# A nanobody against a Nocardia phosphopantetheine-binding protein

The starting nanobody was modelled against a phosphopantetheine-binding protein, or possibly one domain of it, from an unclassified Nocardia. It engaged the target with all three complementarity-determining regions (CDRs) and part of its framework.

Target sequence: MTATTTKVASYITSSFARDLVGTELPGDADLHAMGIVNSLGLVRLVSWVGQEFDIPVAELDFTPDQFHTVDRIVEFIRIHTDRRP

Starting design: QVQLQESGGGLVQAGGSLTLSCAVSGLTFADNVMGWFRQAPGKEREFVAAISLSDDDSYYTDSVKGRFTISRDNAKNTVFLQMNSLKPEDTAVYYCAAIRIYYDRSTGEWELTIYWGQGTQVTVSS

This is the structural model for those sequences.
Amino acid sequence: MTATTTKVASYITSSFARDLVGTELPGDADLHAMGIVNSLGLVRLVSWVGQEFDIPVAELDFTPDQFHTVDRIVEFIRIHTDRRP
Amino acid sequence: QVQLQESGGGLVQAGGSLTLSCAVSGLTFADNVMGWFRQAPGKEREFVAAISLSDDDSYYTDSVKGRFTISRDNAKNTVFLQMNSLKPEDTAVYYCAAIRIYYDRSTGEWELTIYWGQGTQVTVSS
């Protein structure tokens, strides 16, 4: 599990699913289908990703599918940062 | 056609207050999120606050928590941003946004559309 994966998963559990804190959230778990993230939650999550990883999310065209799972969010971050030139 | 018109911007001294308004037309308030974003000179547009129009739950970026309050008046189709304890760092053009997030259960895909206002200038003097 990468540091980015850990940071994203921890934010999601602490912000949206506090009863899951200390439990490993599977990277492929569908956050919307599990009832963890609703429409405002998606706005909150996208905004946090933009701030935490310095990604100008308000200026990007992205699909909500890129934020359905921890794995998809981590991939979004990798695409839009300088970590892998 | 969705239209958003901001008002209430202006020049204010540090420590002062302003209330921004966003009049919304062409959009039902159900199933939408309304938000405020801002863009300071030489910076990219950033999130400030959002409100869910179905249950009035709200979310704020950390730098404005405790100082800014988002609210709405459904009867007037208007969203507000009350800005207190203003700092020079809050100087920006403030944009109202309507964020339409719709889940299509047949495909398992979310649709996302953002409608932007034209912006209102807020200038906070030191």

Residues are numbered sequentially along each chain, without an antibody numbering scheme. CDR1, CDR2 and part of CDR3 lay against the target helix carrying Ser39, Leu40, Leu42, Val43 and Arg44. The rest of the CDR3 contact centered on target His32, Pro64 and His68, while framework residues reached target Pro56, Ala58 and Glu59.

All structures were computed, and whether a substitution helped, hurt or preserved binding was likewise calculated, not measured. Each round altered the incumbent, the best nanobody so far, and was compared with it.

## The helix around target Val43

Round 1 made Ile99→Gln in CDR3, where the isoleucine had packed against target Val43. The substitution was predicted to weaken binding, and the variant could not be placed confidently. A polar amide was probably a poor partner for valine's methyl groups.

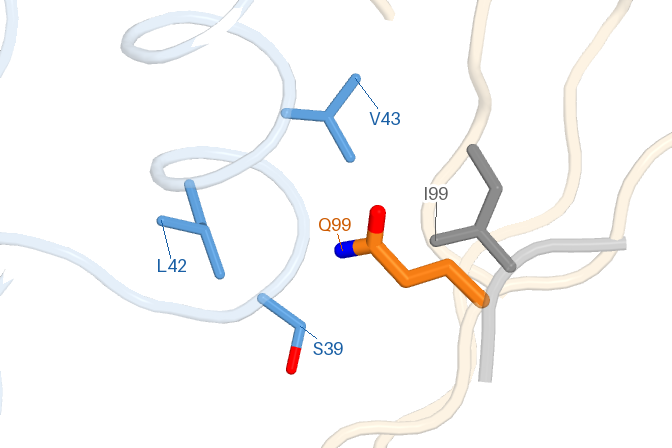
Ile99→Gln near target Ser39, Leu42 and Val43, with the old side chain gray, the new one orange and target residues blue. Here and below, any dashes link polar atoms that lie close in one sampled model; the discussion ignores those that don't recur across predictions.

Round 2 combined Asp57→Ser/Tyr59→His in CDR2. The aspartate had touched target Leu40, and the tyrosine target Arg44. The pair was computed to be unfavorable and gave no reliable pose. Smaller side chains may have covered the helix less well, but neither could be blamed individually.

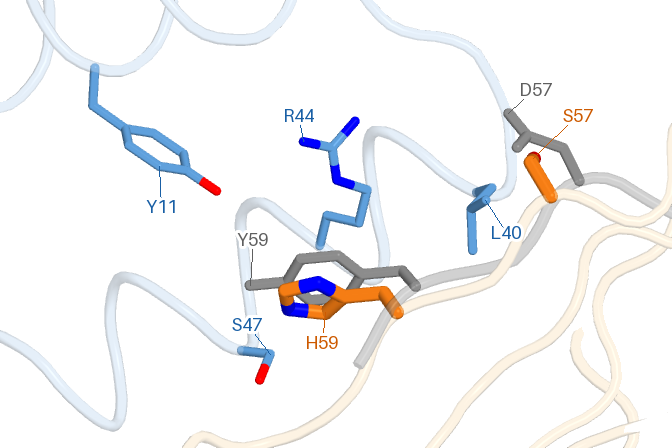
Asp57→Ser/Tyr59→His near target Tyr11, Leu40, Arg44 and Ser47.

Round 3 tested Tyr59→Leu alone, replacing the ring beside target Arg44 with a branched aliphatic group. The calculation disfavored it. With the binding geometry uncertain, no contacts were available to explain why.

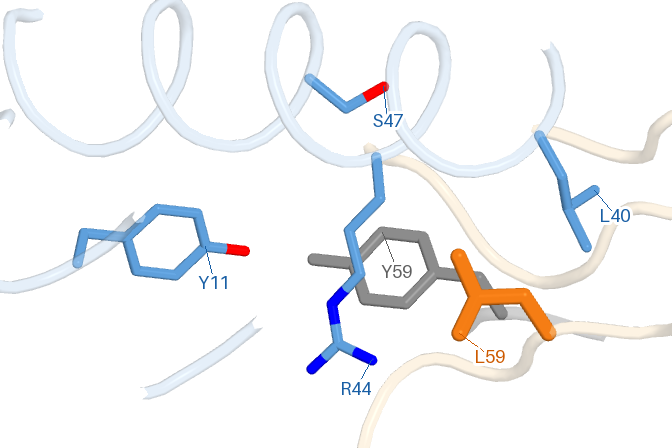
Tyr59→Leu near target Tyr11, Leu40, Arg44 and Ser47.

## CDR1 and the CDR3 loop

Round 4 introduced Val33→Ile/Trp110→His. In CDR1, Val33 had touched target Ser39, Leu40 and Val43; in CDR3, Trp110 had lain against target His32, Pro64 and His68. The result was a predicted gain, and this variant became the incumbent. Ile33 kept the valine's partners, while His110 packed on target Pro64 and made a backbone hydrogen bond with target Asp65. Binder Leu112 gained target Phe62, and binder Tyr103 lost target His32. Fuller packing at 33 or a reseated CDR3 could have been responsible.

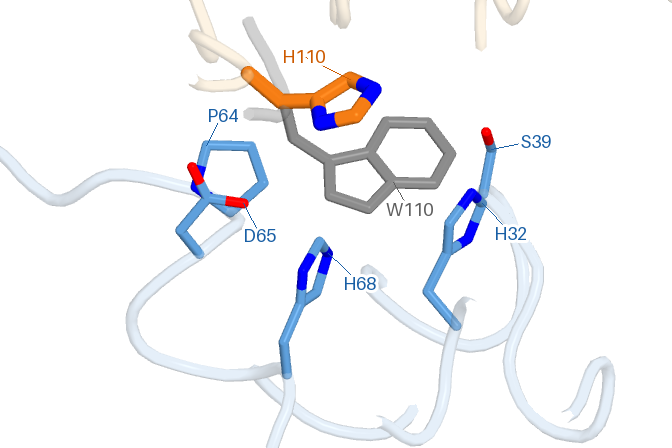
Trp110→His near target His32, Ser39, Pro64, Asp65 and His68.

Round 5 made Arg100→Tyr at a CDR3 position with no steady target contact. Predicted binding was essentially unchanged, and the incumbent stayed. The tyrosine found no partner either, although binder Leu112 lost its contact with target Phe62.

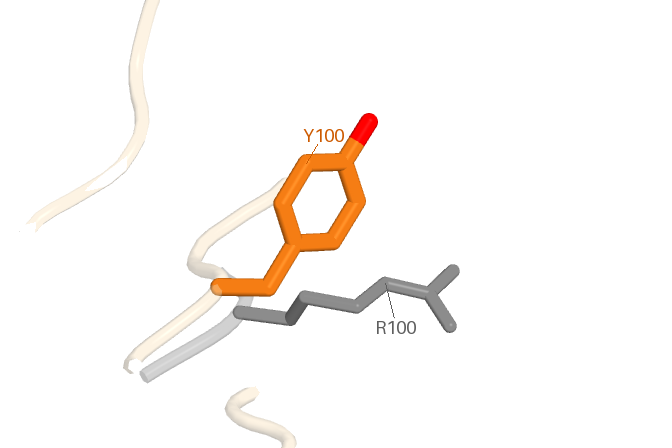
Arg100→Tyr, with no target residue close enough to be drawn.

## The surface around target Leu40 and Arg44

In round 6, Asp57→Tyr put an aromatic ring where the short acid had touched target Leu40. A large predicted loss followed, with no dependable pose. Although a ring can pack well on leucine, this position may have lacked room for one.

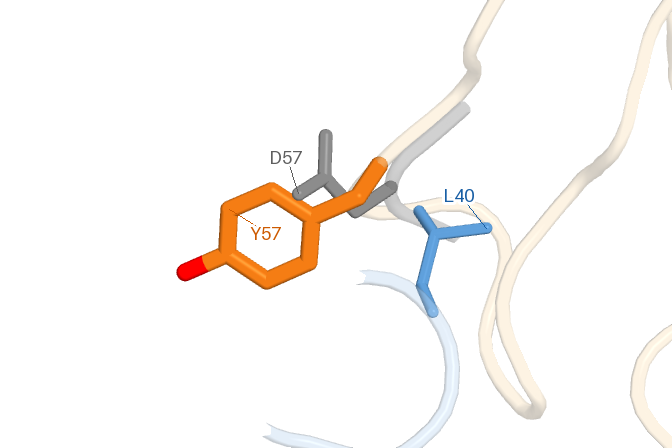
Asp57→Tyr beside target Leu40, with the variant laid onto the earlier design's pose.

Round 7 paired Asp31→Ser/Tyr59→Ala. Asp31 in CDR1 had no regular partner, whereas Tyr59 rested on target Arg44. The calculation was indifferent, so neither was kept. Ser31 remained unengaged, Ala59 touched target Leu40 and Arg44, and framework Trp116 reached target Ala58. The ring at 59 was apparently dispensable in this setting.

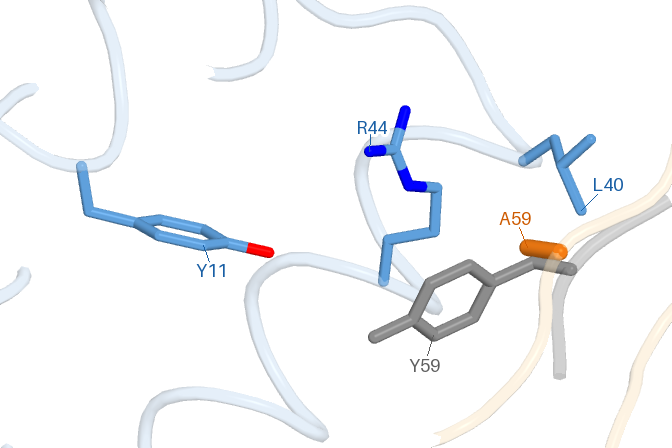
Tyr59→Ala near target Tyr11, Leu40 and Arg44.

Round 8 enlarged two CDR2 residues through Ser52→Ile/Tyr59→Trp; their predecessors had touched target Leu40 and Arg44, respectively. The pair was computed to be neutral and was set aside. In a shifted pose, both contacts persisted, Trp59 hydrogen-bonded to target Ser47, and binder Asp57 formed a salt bridge with target Arg44. Framework Phe47, however, left target Val43 and Ser47, and binder Ile33 left target Ser39. Gains and losses seemed to cancel.

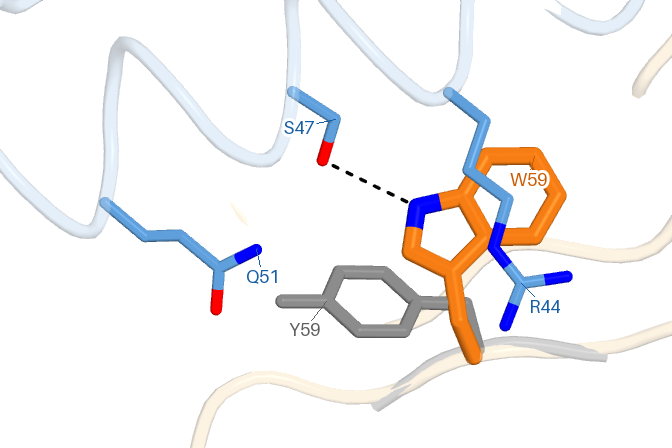
Tyr59→Trp near target Arg44, Ser47 and Gln51, with the old binder laid onto the new pose.

Round 9 made Ile33→Thr/Ala50→Glu. Ile33 had covered target Ser39, Leu40 and Val43, while Ala50 in CDR2 only grazed the latter two. This was predicted to weaken binding severely, and no trustworthy pose emerged. Both substitutions brought polarity to a hydrophobic patch, where shedding water from a hydroxyl or carboxylate would probably be costly.

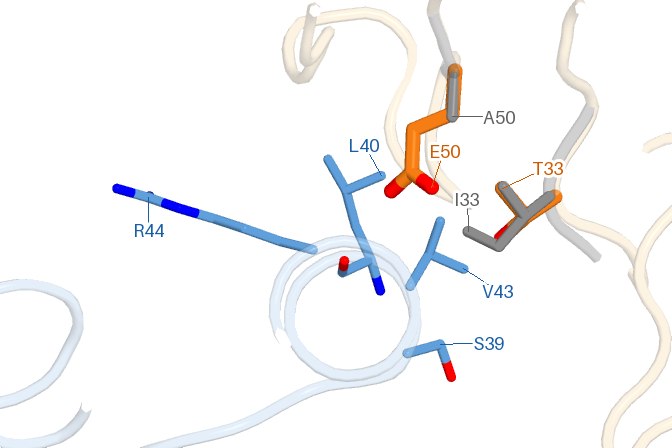
Ile33→Thr/Ala50→Glu near target Ser39, Leu40, Val43 and Arg44, with the variant laid onto the earlier design's pose.

Round 10 tried Tyr59→Gln/Leu112→Ile. The tyrosine had contacted target Arg44, and the CDR3 leucine target Phe62 and Pro64. Computed binding held level, leaving the incumbent in place. Ile112 kept both partners, and Gln59 hydrogen-bonded to target Arg44, which also gained a salt bridge with binder Asp62. These additions may have been offset by the approach of binder Lys65 to that arginine and by lost packing at binder Phe37 and Ser52.

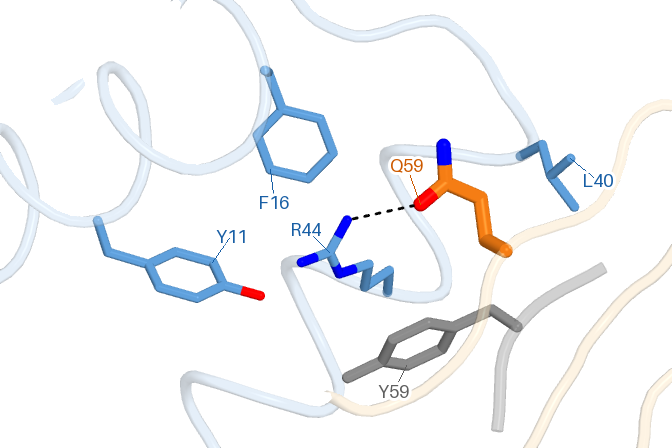
Tyr59→Gln near target Tyr11, Phe16, Leu40 and Arg44.

## The target segment from Leu60 to Asp65

Round 11 made only Leu112→Arg, at the residue lying on target Phe62 and Pro64. It was favored by the calculation and entered the incumbent. Arg112 preserved both contacts and added a hydrogen bond to the backbone of target Leu60; framework Arg45 also packed on target Glu59. Arginine probably suited the site because its aliphatic stem could pack while its tip reached a backbone carbonyl.

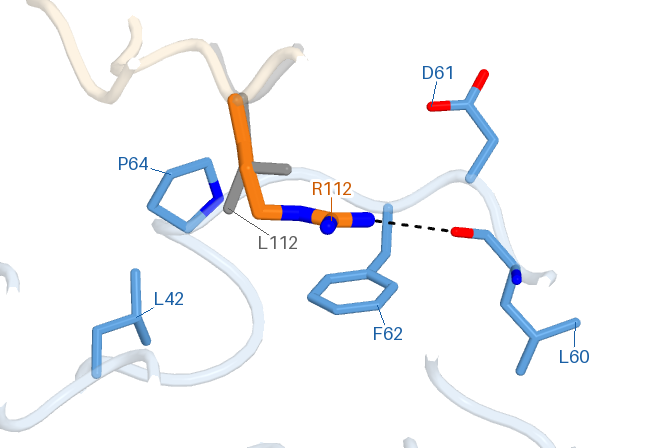
Leu112→Arg near target Leu42, Leu60, Asp61, Phe62 and Pro64.

Round 12 introduced two acids, Tyr59→Asp/His110→Asp. Tyr59 had touched target Arg44, and His110 in the current incumbent lay against target His32, Pro64 and His68. The pair was computed to be strongly unfavorable. The pose shifted, and although Asp59 made a salt bridge with target Arg44, Asp110 had no steady contact and binder Arg45 lost its salt bridge to target Glu59. Repulsion from target Asp65 may have contributed.

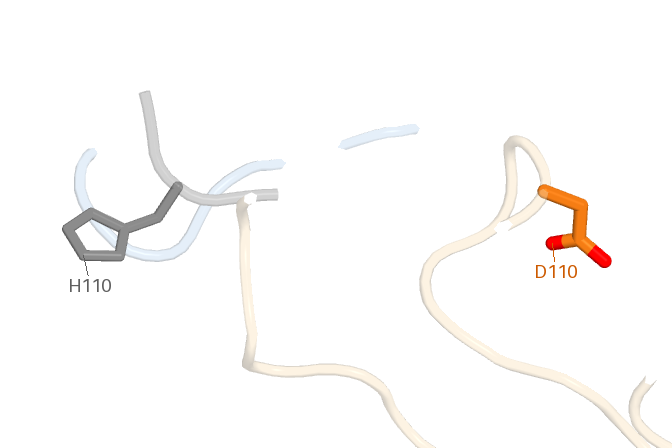
His110→Asp, with the old binder laid onto the new pose and no target residue close enough to be drawn.

Round 13 made His110→Thr/Arg112→Phe. The histidine had spanned target His32, Pro64 and His68; the arginine had packed on target Phe62 and Pro64 and bonded to the Leu60 backbone. The calculation disfavored the pair heavily. Thr110 retained only target Pro64, Phe112 touched target Leu42 and Pro64 without the hydrogen bond, and binder Arg45 again lost target Glu59. Thinner coverage and missing polar bonds were plausible causes.

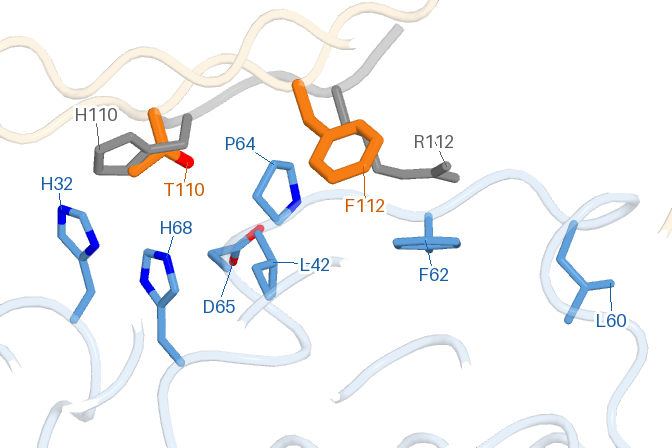
His110→Thr/Arg112→Phe near target His32, Leu42, Leu60, Phe62, Pro64, Asp65 and His68.

Round 14 combined Ser52→Asp/Glu109→Arg. Ser52 had touched target Leu40, and Glu109 in CDR3 sat near the like charge of target Asp65. The pair was predicted to strengthen binding and was carried forward. Asp52 stayed on target Leu40 and Arg109 packed against target Asp65, though binder Ile33 lost target Val43. Relief of charge repulsion was the likeliest explanation, but neither substitution was tested alone.

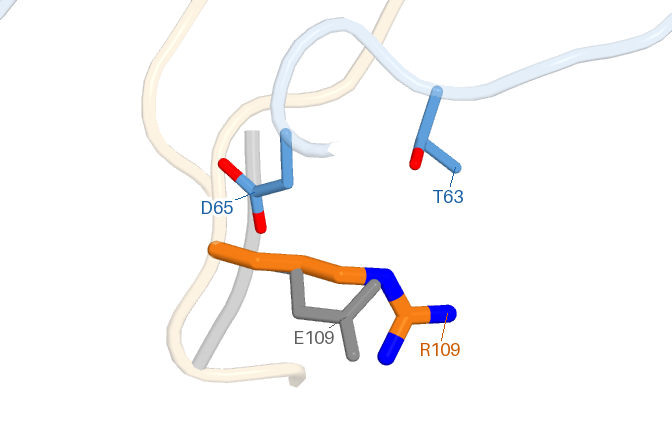
Glu109→Arg near target Thr63 and Asp65.

## The rim and the CDR3 contacts

Round 15 made Ser58→Ala/Arg100→Tyr. Ser58 in CDR2 had only brushed target Leu40, and Arg100 had no consistent partner. There was no appreciable predicted change, and the incumbent stood. Both replacements stayed peripheral, although binder His110 gained a backbone hydrogen bond with target Asp65.

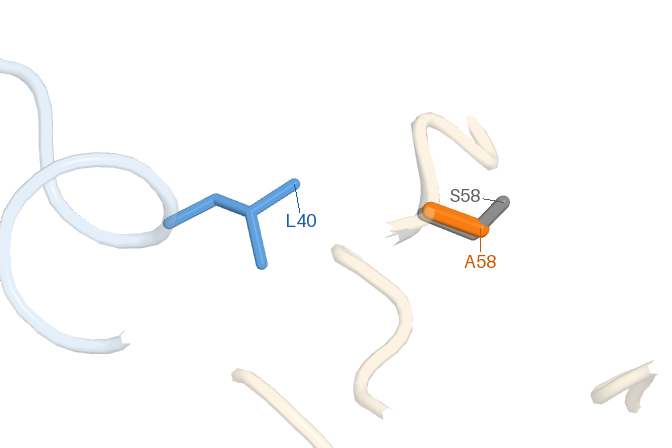
Ser58→Ala beside target Leu40.

Round 16 shortened two CDR3 residues with Ile101→Val/Arg112→Val. Ile101 had touched target Ser39 and Leu42. Arg112 had packed on target Phe62 and Pro64, by now bonding to the backbones of both Leu60 and Phe62. The predicted loss was large. Both valines kept the packing partners, but those hydrogen bonds vanished. Their absence probably mattered, though looser packing at 101 could not be excluded.

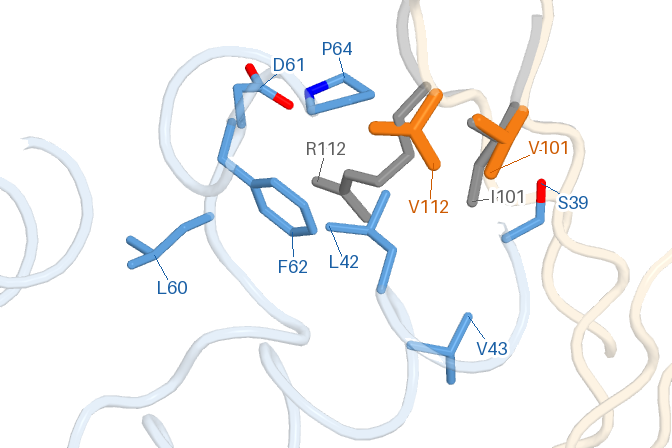
Ile101→Val/Arg112→Val near target Ser39, Leu42, Val43, Leu60, Asp61, Phe62 and Pro64.

Round 17 tried His110→Trp/Arg112→Met, restoring the original residue over target His32, Pro64 and His68 and replacing the arginine bonded to target Leu60 and Phe62. This was computed to be unfavorable. Trp110 added packing and a backbone hydrogen bond with target Asp65, and Met112 touched target Leu42, Phe62 and Pro64. The extra contact apparently could not replace arginine's hydrogen bonds, although the tryptophan may have shared the blame.

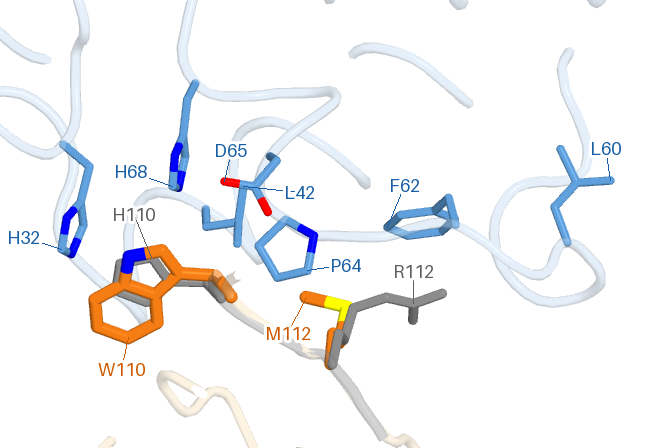
His110→Trp/Arg112→Met near target His32, Leu42, Leu60, Phe62, Pro64, Asp65 and His68.

Round 18 made Ser106→Leu at a CDR3 position lacking steady target contact. The calculation showed no preference, and the substitution was not retained. Leu106 also stayed unengaged; elsewhere, binder Ile33 regained target Val43 and binder Trp116 lost target Ala58.

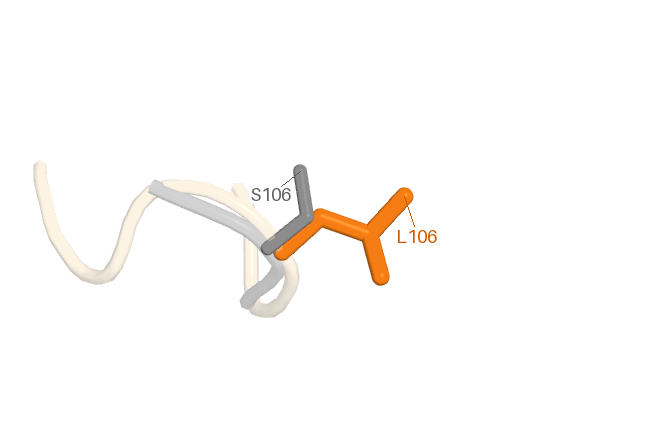
Ser106→Leu, with no target residue close enough to be drawn.

## What the target asks of a binder

The best design came from round 14 and carried Val33→Ile/Ser52→Asp/Glu109→Arg/Trp110→His/Leu112→Arg. It was predicted to bind far better than the start, with moderate confidence in the modelled interface.

Final design: QVQLQESGGGLVQAGGSLTLSCAVSGLTFADNIMGWFRQAPGKEREFVAAIDLSDDDSYYTDSVKGRFTISRDNAKNTVFLQMNSLKPEDTAVYYCAAIRIYYDRSTGRHERTIYWGQGTQVTVSS

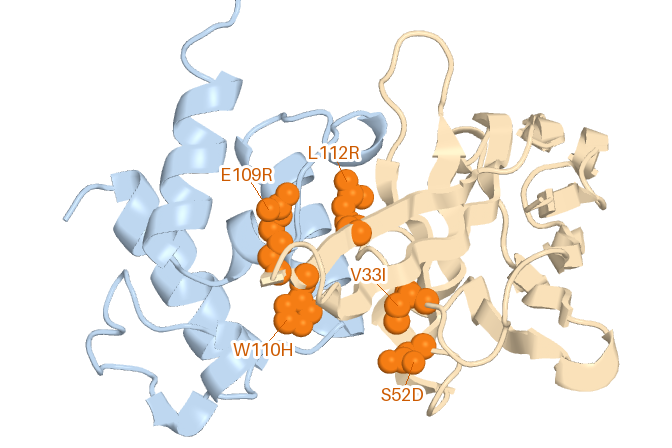
The final complex, with the target pale blue, the binder pale orange and side chains differing from the start as orange spheres.

The predictions favored nonpolar cover for target Ser39, Leu40, Leu42 and Val43, supplied by binder Ile33, Ile99 and Ile101, with framework Phe47 alongside. Near target Leu60 to Pro64, they favored arginine at binder 112, which combined packing with backbone hydrogen bonds. Evidence from paired substitutions also supported histidine at 110 and a positive charge at 109, facing target Asp65. The framework contributed Phe37 and Trp116 on target Ala58, and Arg45 paired with target Glu59.

The calculations argued against polar groups at binder 33, 50 and 99, tyrosine at 57, acids near target Asp65, and trading Arg112 for a hydrophobic residue, though several of these were seen only in pairs. Binder positions 31, 58, 100 and 106 tolerated the changes tried. Position 59 accepted some replacements, but no variant there bettered tyrosine, even when it added a hydrogen bond or salt bridge.